Design review of a nanobody against the Escherichia coli PTS system fructose-like EIIA component

Target sequence: MAALTASCIDLNIQGNGAYSVLKQLATIALQNGFITDSHQFLQTLLLREKMHSTGFGSGVAVPHGKSACVKQPFVLFARKAQAIDWKASDGEDVNCWICLGVPQSGEEDQVKIIGTLCRKIIHKEFIHQLQQGDTDQVLALLNQTLSS

Starting nanobody: EVQLVESGGGLVQPGGSLTLSCAASGSLASIDIAAWYRQAPGKKRELVAGITSDGQTLYMDSVKGRFTISRDNAKNSVYLQMNSLRAEDTAVYYCTALEDGDPKGDDKDYWGQGTLVTVSS

In silico complex, binder last:
């Protein structure tokens, strides 16, 4: 998986619901050249959320999907000033999204990356940096986390 | 507005087959996700299968290889073909749909009233 760049980070996304947030994430993925079809990837993310919410706790969700339109594994980050309902397991609204896409063959990478993120999200220092960091700070944090 | 009506439920023996149908009022072409959920007595409602407008599918593990979800936009219908039925498949089955993008980002899930499937000898 290639390292994240500043174009993978958007600290001021908009929208009041899951559809709008996931659409913006798919748009960012398309603009970075990670996917060949933003609507196809949006549908993948929406379908995955229907199985079980990716709101893993402490204001963070990890939308993810495996799709033929994904060229190689990628991670994006988005933050919103006002948190919204994501049906998270701890009942808290979500204002940070770590979005993961993998190719159709990328199941093993998906499981590994999700496992790493789940272990980090229980740490208050990690959450604080995601919620308060500027673009460079968030970028460094995520690249350090995902290189392990 | 989309309204969903399920049909095709009933009593079937273990190993048997049923086809559930979900008729939509309105155009299914505007629906990004259609899905079947089920709820057995005393259990939480769970996703059984979902299908996107471009044909991506998702199945719960226990039904993979036995159930097939499909959609027919010309008939405004979603189907669940259920084969090799088991007693644990007994549940009320609900059709759901998520409409294509509200500009304000609100999600609209539409739900049918459900159809009962009973698998019993």
């Amino acid at each position: 998986m290639a390292a994240l760049t500043a174009s993978c980070i958007d600290l001021n996304i908009q929208g009041n619901g899951a559809y709008s947030v996931l659409k913006q994430l798919a748009t960012i993925a398309l603009q970075n050249g990670f996917i060949t079809d933003s609507h196809q990837f949006l549908q993948t993310l929406l379908l995955r959320e229907k199985m079980h919410s990716t709101g893993f706790g402490s204001g963070v969700a990890v939308p993810h999907g495996k799709s033929a339109c994904v060229k190689q594994p990628f991670v994006l980050f988005a933050r919103k000033a006002q948190a919204i309902d994501w049906k998270a397991s701890d009942g808290e609204d979500v204002n940070c999204w770590i979005c993961l896409g993998v190719p159709q063959s990328g199941e093993e990478d998906q499981v590994k990356i999700i496992g790493t993120l789940c272990r980090k999200i229980i740490h208050k220092e990690f959450i604080h940096q995601l919620q308060q960091g500027d673009t460079d700070q968030v970028l460094a944090l995520l690249n350090q986390t995902l290189s392990s | 507005e989309v309204q969903l009506v399920e049909s095709g439920g009933g009593l079937v023996q273990p190993g048997g087959s049923l086809t559930l149908s979900c008729a939509a009022s309105g155009s299914l072409a505007s629906i990004d996700i259609a899905a079947w959920y089920r709820q057995a007595p005393g259990k939480k409602r769970e996703l059984v299968a979902g299908i996107t407008s471009d044909g991506q599918t998702l199945y719960m593990d226990s039904v993979k290889g036995r159930f097939t979800i499909s959609r027919d936009n010309a008939k405004n219908s979603v189907y669940l073909q259920m084969n090799s039925l088991r007693a644990e498949d007994t549940a009320v089955y609900y059709c759901t749909a998520l409409e294509d993008g509200d500009p304000k980002g609100d999600d609209k899930d539409y739900w049918g009233q459900g159809t009962l499937v009973t698998v019993s000898s």

The site was mainly helical. Target Leu46, Leu47 and Met51 formed a hydrophobic patch, bordered by Tyr19, His39, Gln40, Gln43, Thr44 and Lys50. Numbering runs sequentially along each chain, not by an antibody scheme. All structures and outcomes here are computed predictions, untested by experiment.

For binding to the target, Q56V was predicted to be very harmful. In CDR2, binder Gln56 had hydrogen-bonded to target Thr44 and the Gln40 backbone. Valine, short and nonpolar, kept no steady contact, suggesting that this position needed reach and a polar tip.

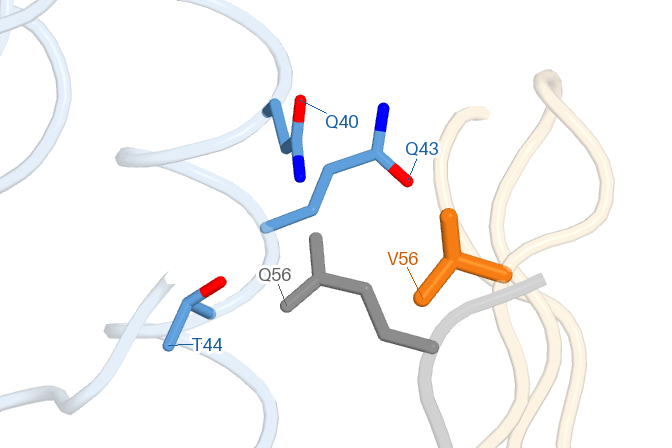
Q56V, with the old side chain gray, the new one orange, and target Gln40, Gln43 and Thr44 blue. Here and below, any dashes link polar atoms that lie close in one sampled model; the discussion ignores those that don't recur across predictions.

Q56E+L98T+G105D in the starting binder was expected to raise affinity, and became the running best. Binder Glu56 hydrogen-bonded to target Gln40, Thr44, Ser67 and the Ala68 backbone, a wider network than glutamine had made. In CDR3, Leu98 had rested against target Leu46 and Lys50, whereas threonine's hydroxyl allowed a hydrogen bond to that lysine. Binder Asp105 had no steady partner. This variant alone could not apportion the credit.

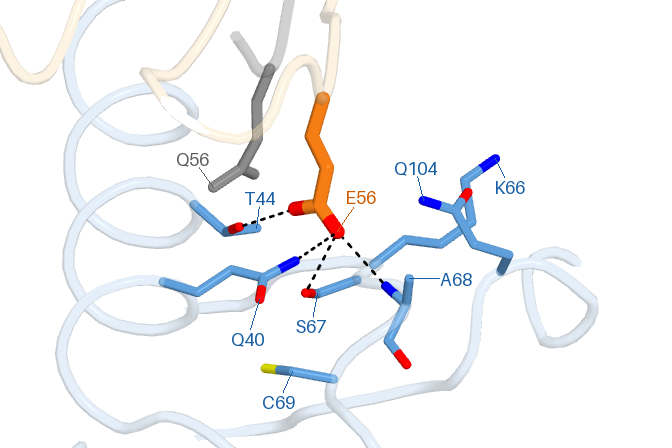
Q56E with target Gln40, Thr44, Ser67, Ala68 and Gln104.

With T52I added, predicted binding improved, and the change was carried forward. Binder Thr52 in CDR2 had touched target Gln43; isoleucine kept that contact and also reached Leu47. Covering more of the hydrophobic patch probably explained the gain. Binder Glu56 meanwhile exchanged its hydrogen bond to target Thr44 for one to Gln104.

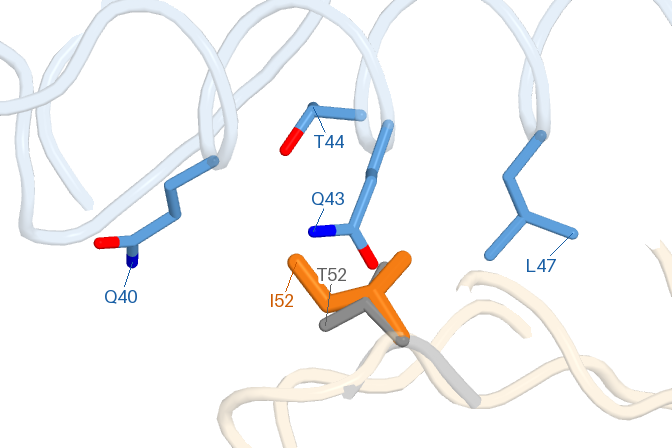
T52I with target Gln40, Gln43, Thr44 and Leu47.

T98W was modelled as very harmful to binding. Tryptophan lay against target Leu47 and Lys50 but gave up threonine's hydrogen bond. Binder Ile33 in CDR1 lost target Leu46 and Leu47, and binder Ile52 also lost that Leu47 contact, as though the bulky ring had pushed its neighbours off the patch.

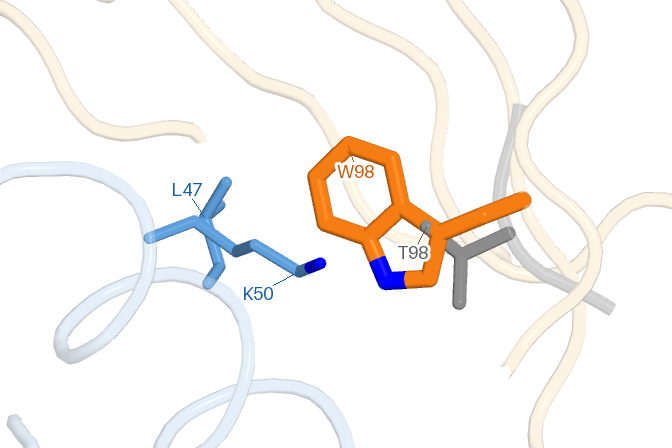
T98W with target Leu47 and Lys50.

L58F+G101V was expected to lower affinity sharply. In CDR2, Phe58 met target Leu47 and Met51 as leucine had, while CDR3 position 101 still only grazed target Tyr19. However, binder Ile52 lost target Leu47, and the binder's own framework Leu47 lost target Met51. The larger ring may have crowded the patch, although neither change was tried alone.

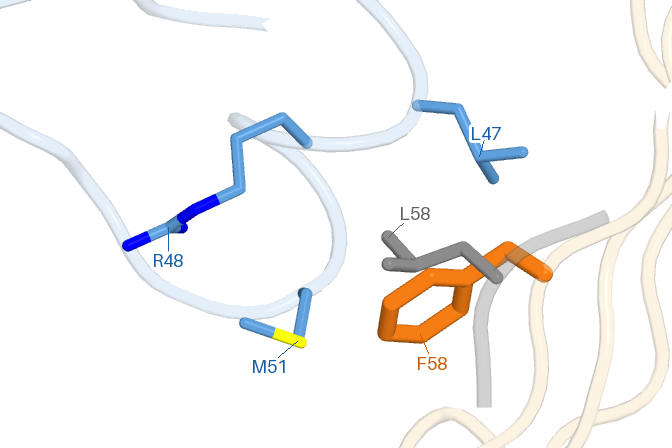
L58F with target Leu47, Arg48 and Met51.

With D107Y+K108V, computed binding improved slightly, giving a new running best. In CDR3, Asp107 had lacked a steady partner, whereas tyrosine laid its ring against target Tyr19 and Leu46. Binder position 108 made no lasting contact before or after. Binder Asp102 and Asp105 also gained salt bridges to target Lys23, so some benefit may have come from the loop resettling.

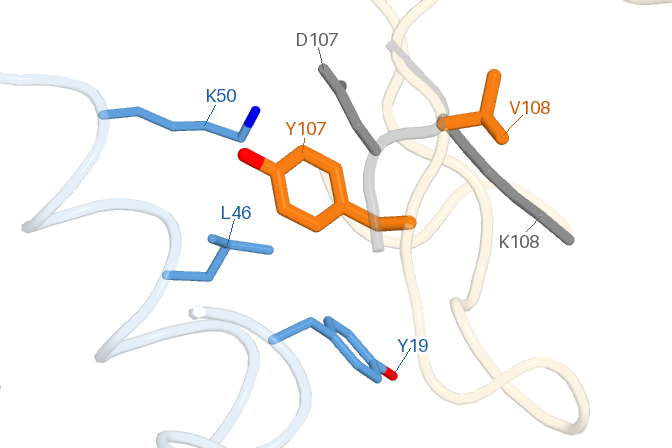
D107Y+K108V with target Tyr19, Leu46 and Lys50.

For predicted binding, D32A+D106M was probably harmful. In CDR1, Asp32 had hydrogen-bonded to target His39; alanine could not, and retained only the contact with Gln43. Binder position 106 merely brushed target Tyr19 either way, making the lost bond the likelier cause.

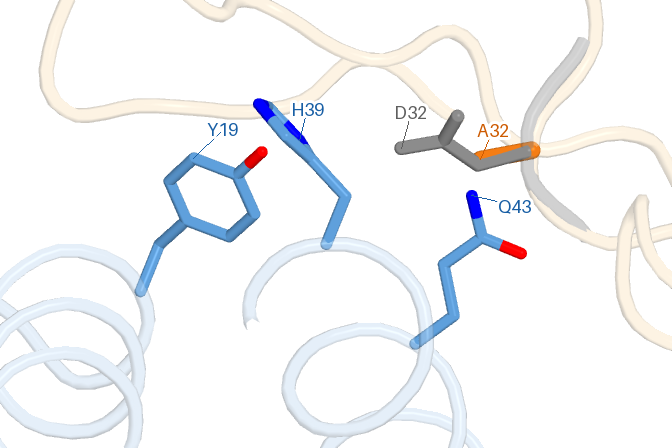
D32A with target Tyr19, His39 and Gln43.

I52T+D106E+Y107E was expected to leave affinity about the same, and was not kept. Binder Thr52 gave up target Leu47 but hydrogen-bonded to Gln40. Binder Glu106 stayed peripheral, and Glu107 still lay against target Tyr19 and Leu46, so that contact did not appear to require a ring. The other changes may have offset the loss of isoleucine.

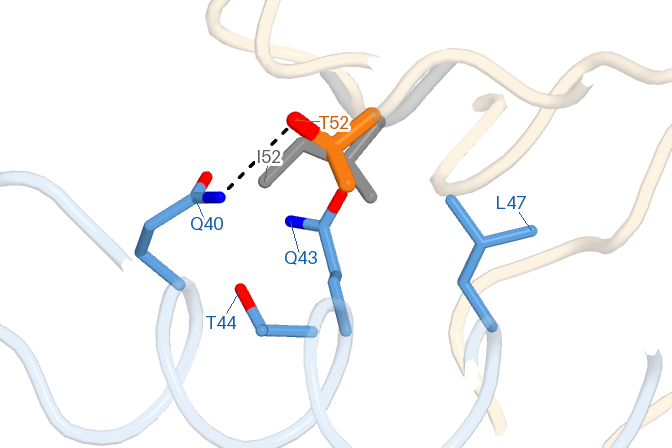
I52T with target Gln40, Gln43, Thr44 and Leu47.

With D100F+D105N, predicted binding held steady, and the running best stood. In CDR3, Asp100 had hardly reached the surface, whereas phenylalanine contacted target Tyr19, His39, Leu42, Gln43 and Leu46. Neutral binder Asn105 lost aspartate's hydrogen bond to target Ser20 and its salt bridge to Lys23. A gain and a loss may have cancelled.

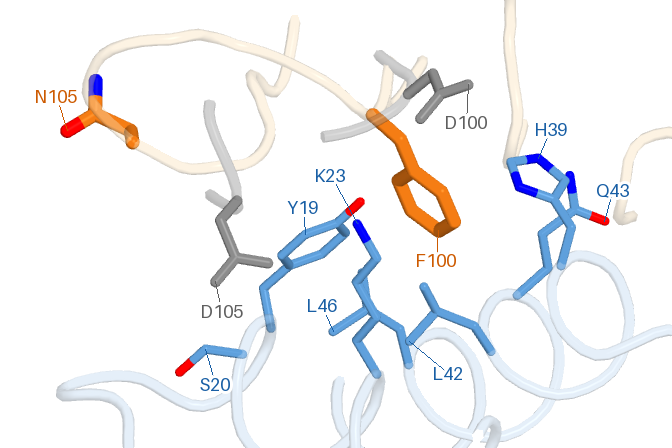
D100F+D105N with target Tyr19, Ser20, Lys23, His39, Leu42, Gln43 and Leu46.

I52T+E56Q+D102E was predicted to do great harm to binding. Binder Thr52 again traded target Leu47 for Gln40. Binder Gln56 kept a hydrogen bond to target Gln104 and found the Lys66 backbone, but lost Gln40, Ser67 and Ala68. Binder Glu102 lost the salt bridge to target Lys23 despite keeping its charge, suggesting that length mattered too. The losses may have added up.

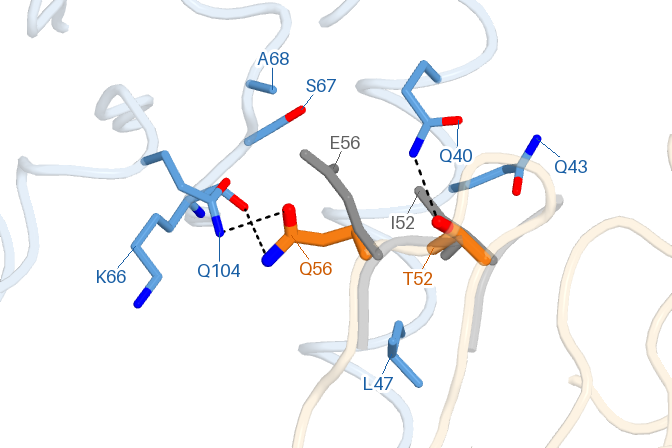
I52T+E56Q with target Gln40, Leu47, Lys66, Ser67, Ala68 and Gln104.

E56Q+D105G was expected to lower affinity. Here binder Gln56 held target Ser67 and the Ala68 backbone but lost the bonds to Gln40 and Gln104. Binder Gly105 had no side chain to offer target Ser20 or Lys23. Either missing carboxylate could have been responsible.

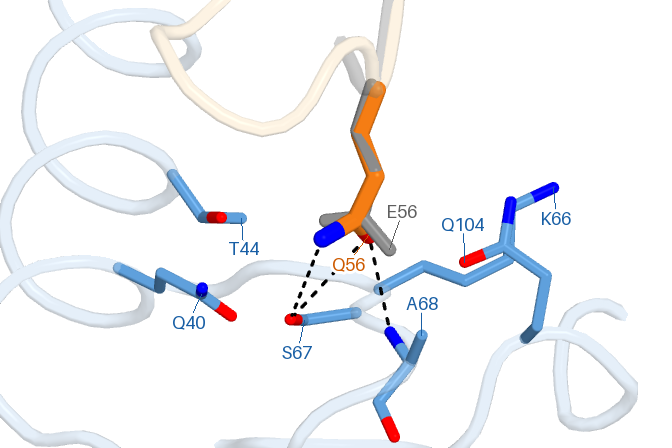
E56Q with target Gln40, Ser67, Ala68 and Gln104.

With D32F+I33S+L58W, modelled binding worsened greatly. The variant could not be placed reliably on the target, so no new contacts could explain the result. Plausibly, it suffered from removing binder Asp32's bond to target His39, shrinking binder Ile33 over target Leu46, Leu47 and Lys50, and putting a large ring where binder Leu58 had fitted.

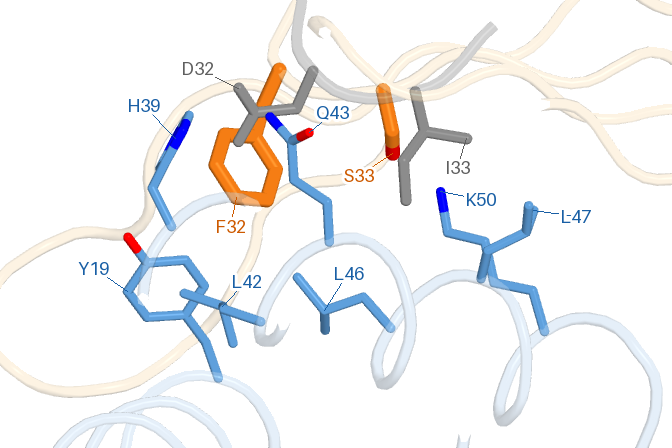
D32F+I33S with target Tyr19, His39, Gln43, Leu46, Leu47 and Lys50.

For binding, D32W+I52T+G101L was computed to be harmful. Binder Trp32 kept a hydrogen bond to target His39 and spread onto Tyr19, Leu42 and Leu46. Against that, binder Thr52 left target Leu47, binder Leu101 lost glycine's backbone bond to target Tyr19, and binder Thr98 came away from target Lys50. Broader contact in one place apparently did not repay losses elsewhere.

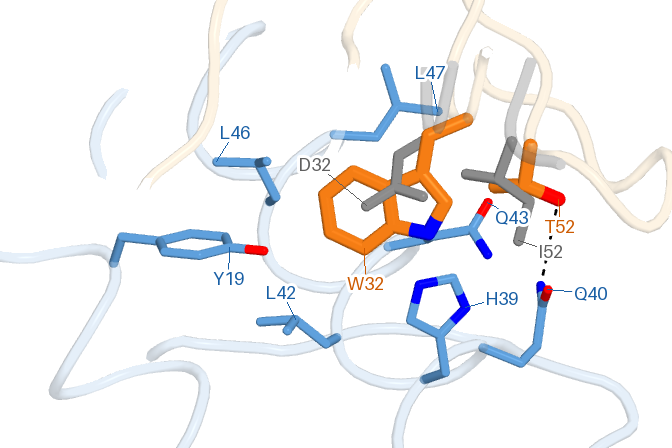
D32W+I52T with target Tyr19, His39, Gln40, Leu42, Gln43, Leu46 and Leu47.

T98L+D102E was expected to reduce affinity. Binder Leu98 only skimmed target Leu46 and Lys50, without threonine's hydrogen bond, and binder Glu102 again missed target Lys23. Binder Asp32 also lost its bond to target His39. These polar losses probably contributed, though the two changes were not separated.

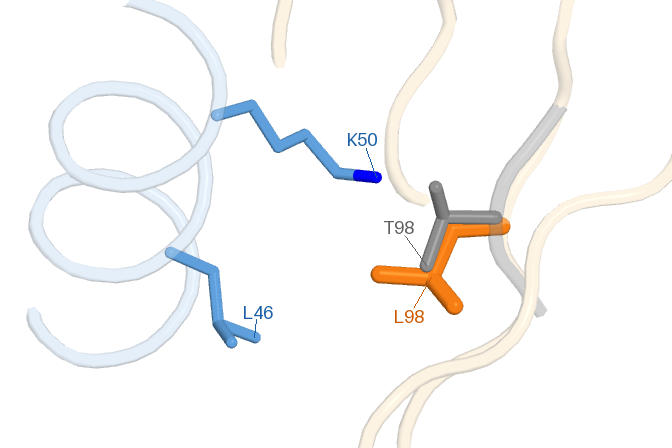
T98L with target Leu46 and Lys50.

With L58V+D100T, predicted binding worsened. The shorter binder Val58 retained target Leu47 and Met51 but no longer reached Arg48, while binder Thr100 settled against target Tyr19. Target Lys50 lost its contact with binder Ile33 and its hydrogen bond to binder Thr98. A looser fit around the patch was a possible cause, attributable to either change.

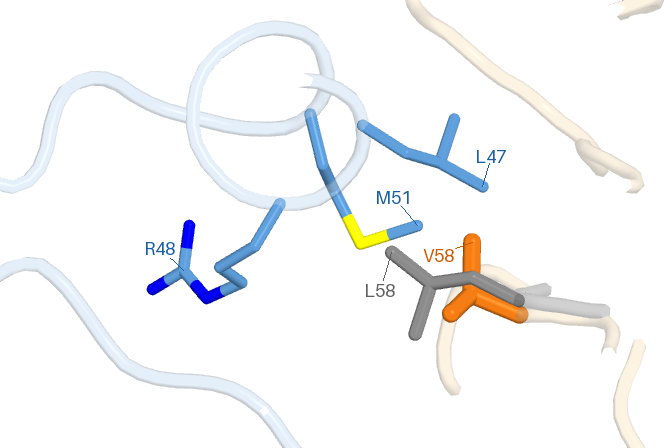
L58V with target Leu47, Arg48 and Met51.

The best design overall carried T52I+Q56E+L98T+G105D+D107Y+K108V. It was predicted to bind far better than the start, with a confidently modelled interface.

Final sequence: EVQLVESGGGLVQPGGSLTLSCAASGSLASIDIAAWYRQAPGKKRELVAGIISDGETLYMDSVKGRFTISRDNAKNSVYLQMNSLRAEDTAVYYCTATEDGDPKDDYVDYWGQGTLVTVSS

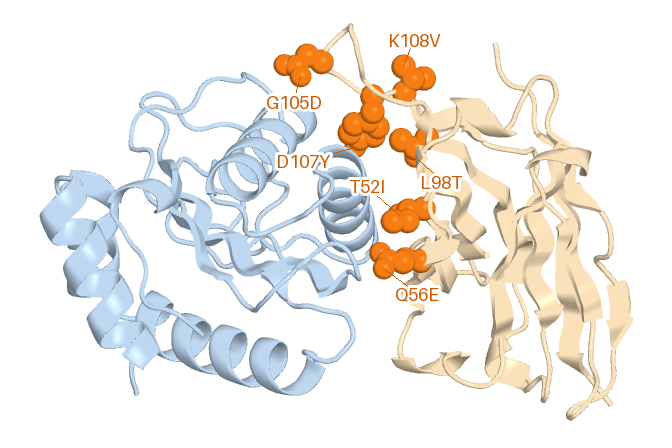
The whole final complex, with the target pale blue, the binder pale orange and side chains that differ from the start as orange spheres.

The predictions favored medium-sized aliphatic side chains over target Leu46, Leu47 and Met51, supplied by binder Ile33, Ile52 and Leu58. Of these, only Ile52 had its benefit isolated. Around that core they favored polar partners: binder Glu56 for target Gln40, Ser67, Ala68 and Gln104, binder Thr98 for target Lys50, and probably binder Asp32 for target His39. In the preferred CDR3, Asp102 and Asp105 paired with target Lys23, the unvaried Asp109 paired with target Lys50, and Gly101 and Tyr107 met target Tyr19. Binder positions 100 and 107 looked more tolerant of substitution.

The predictions argued against valine at binder position 56 and tryptophan at 98. Less directly, since the evidence came from combined changes, they disfavored aromatic rings or valine at 58, glutamine at 56, glutamate at 102 and replacing glycine at 101. Extra bulk fared poorly wherever existing contacts with the hydrophobic patch were lost along with it.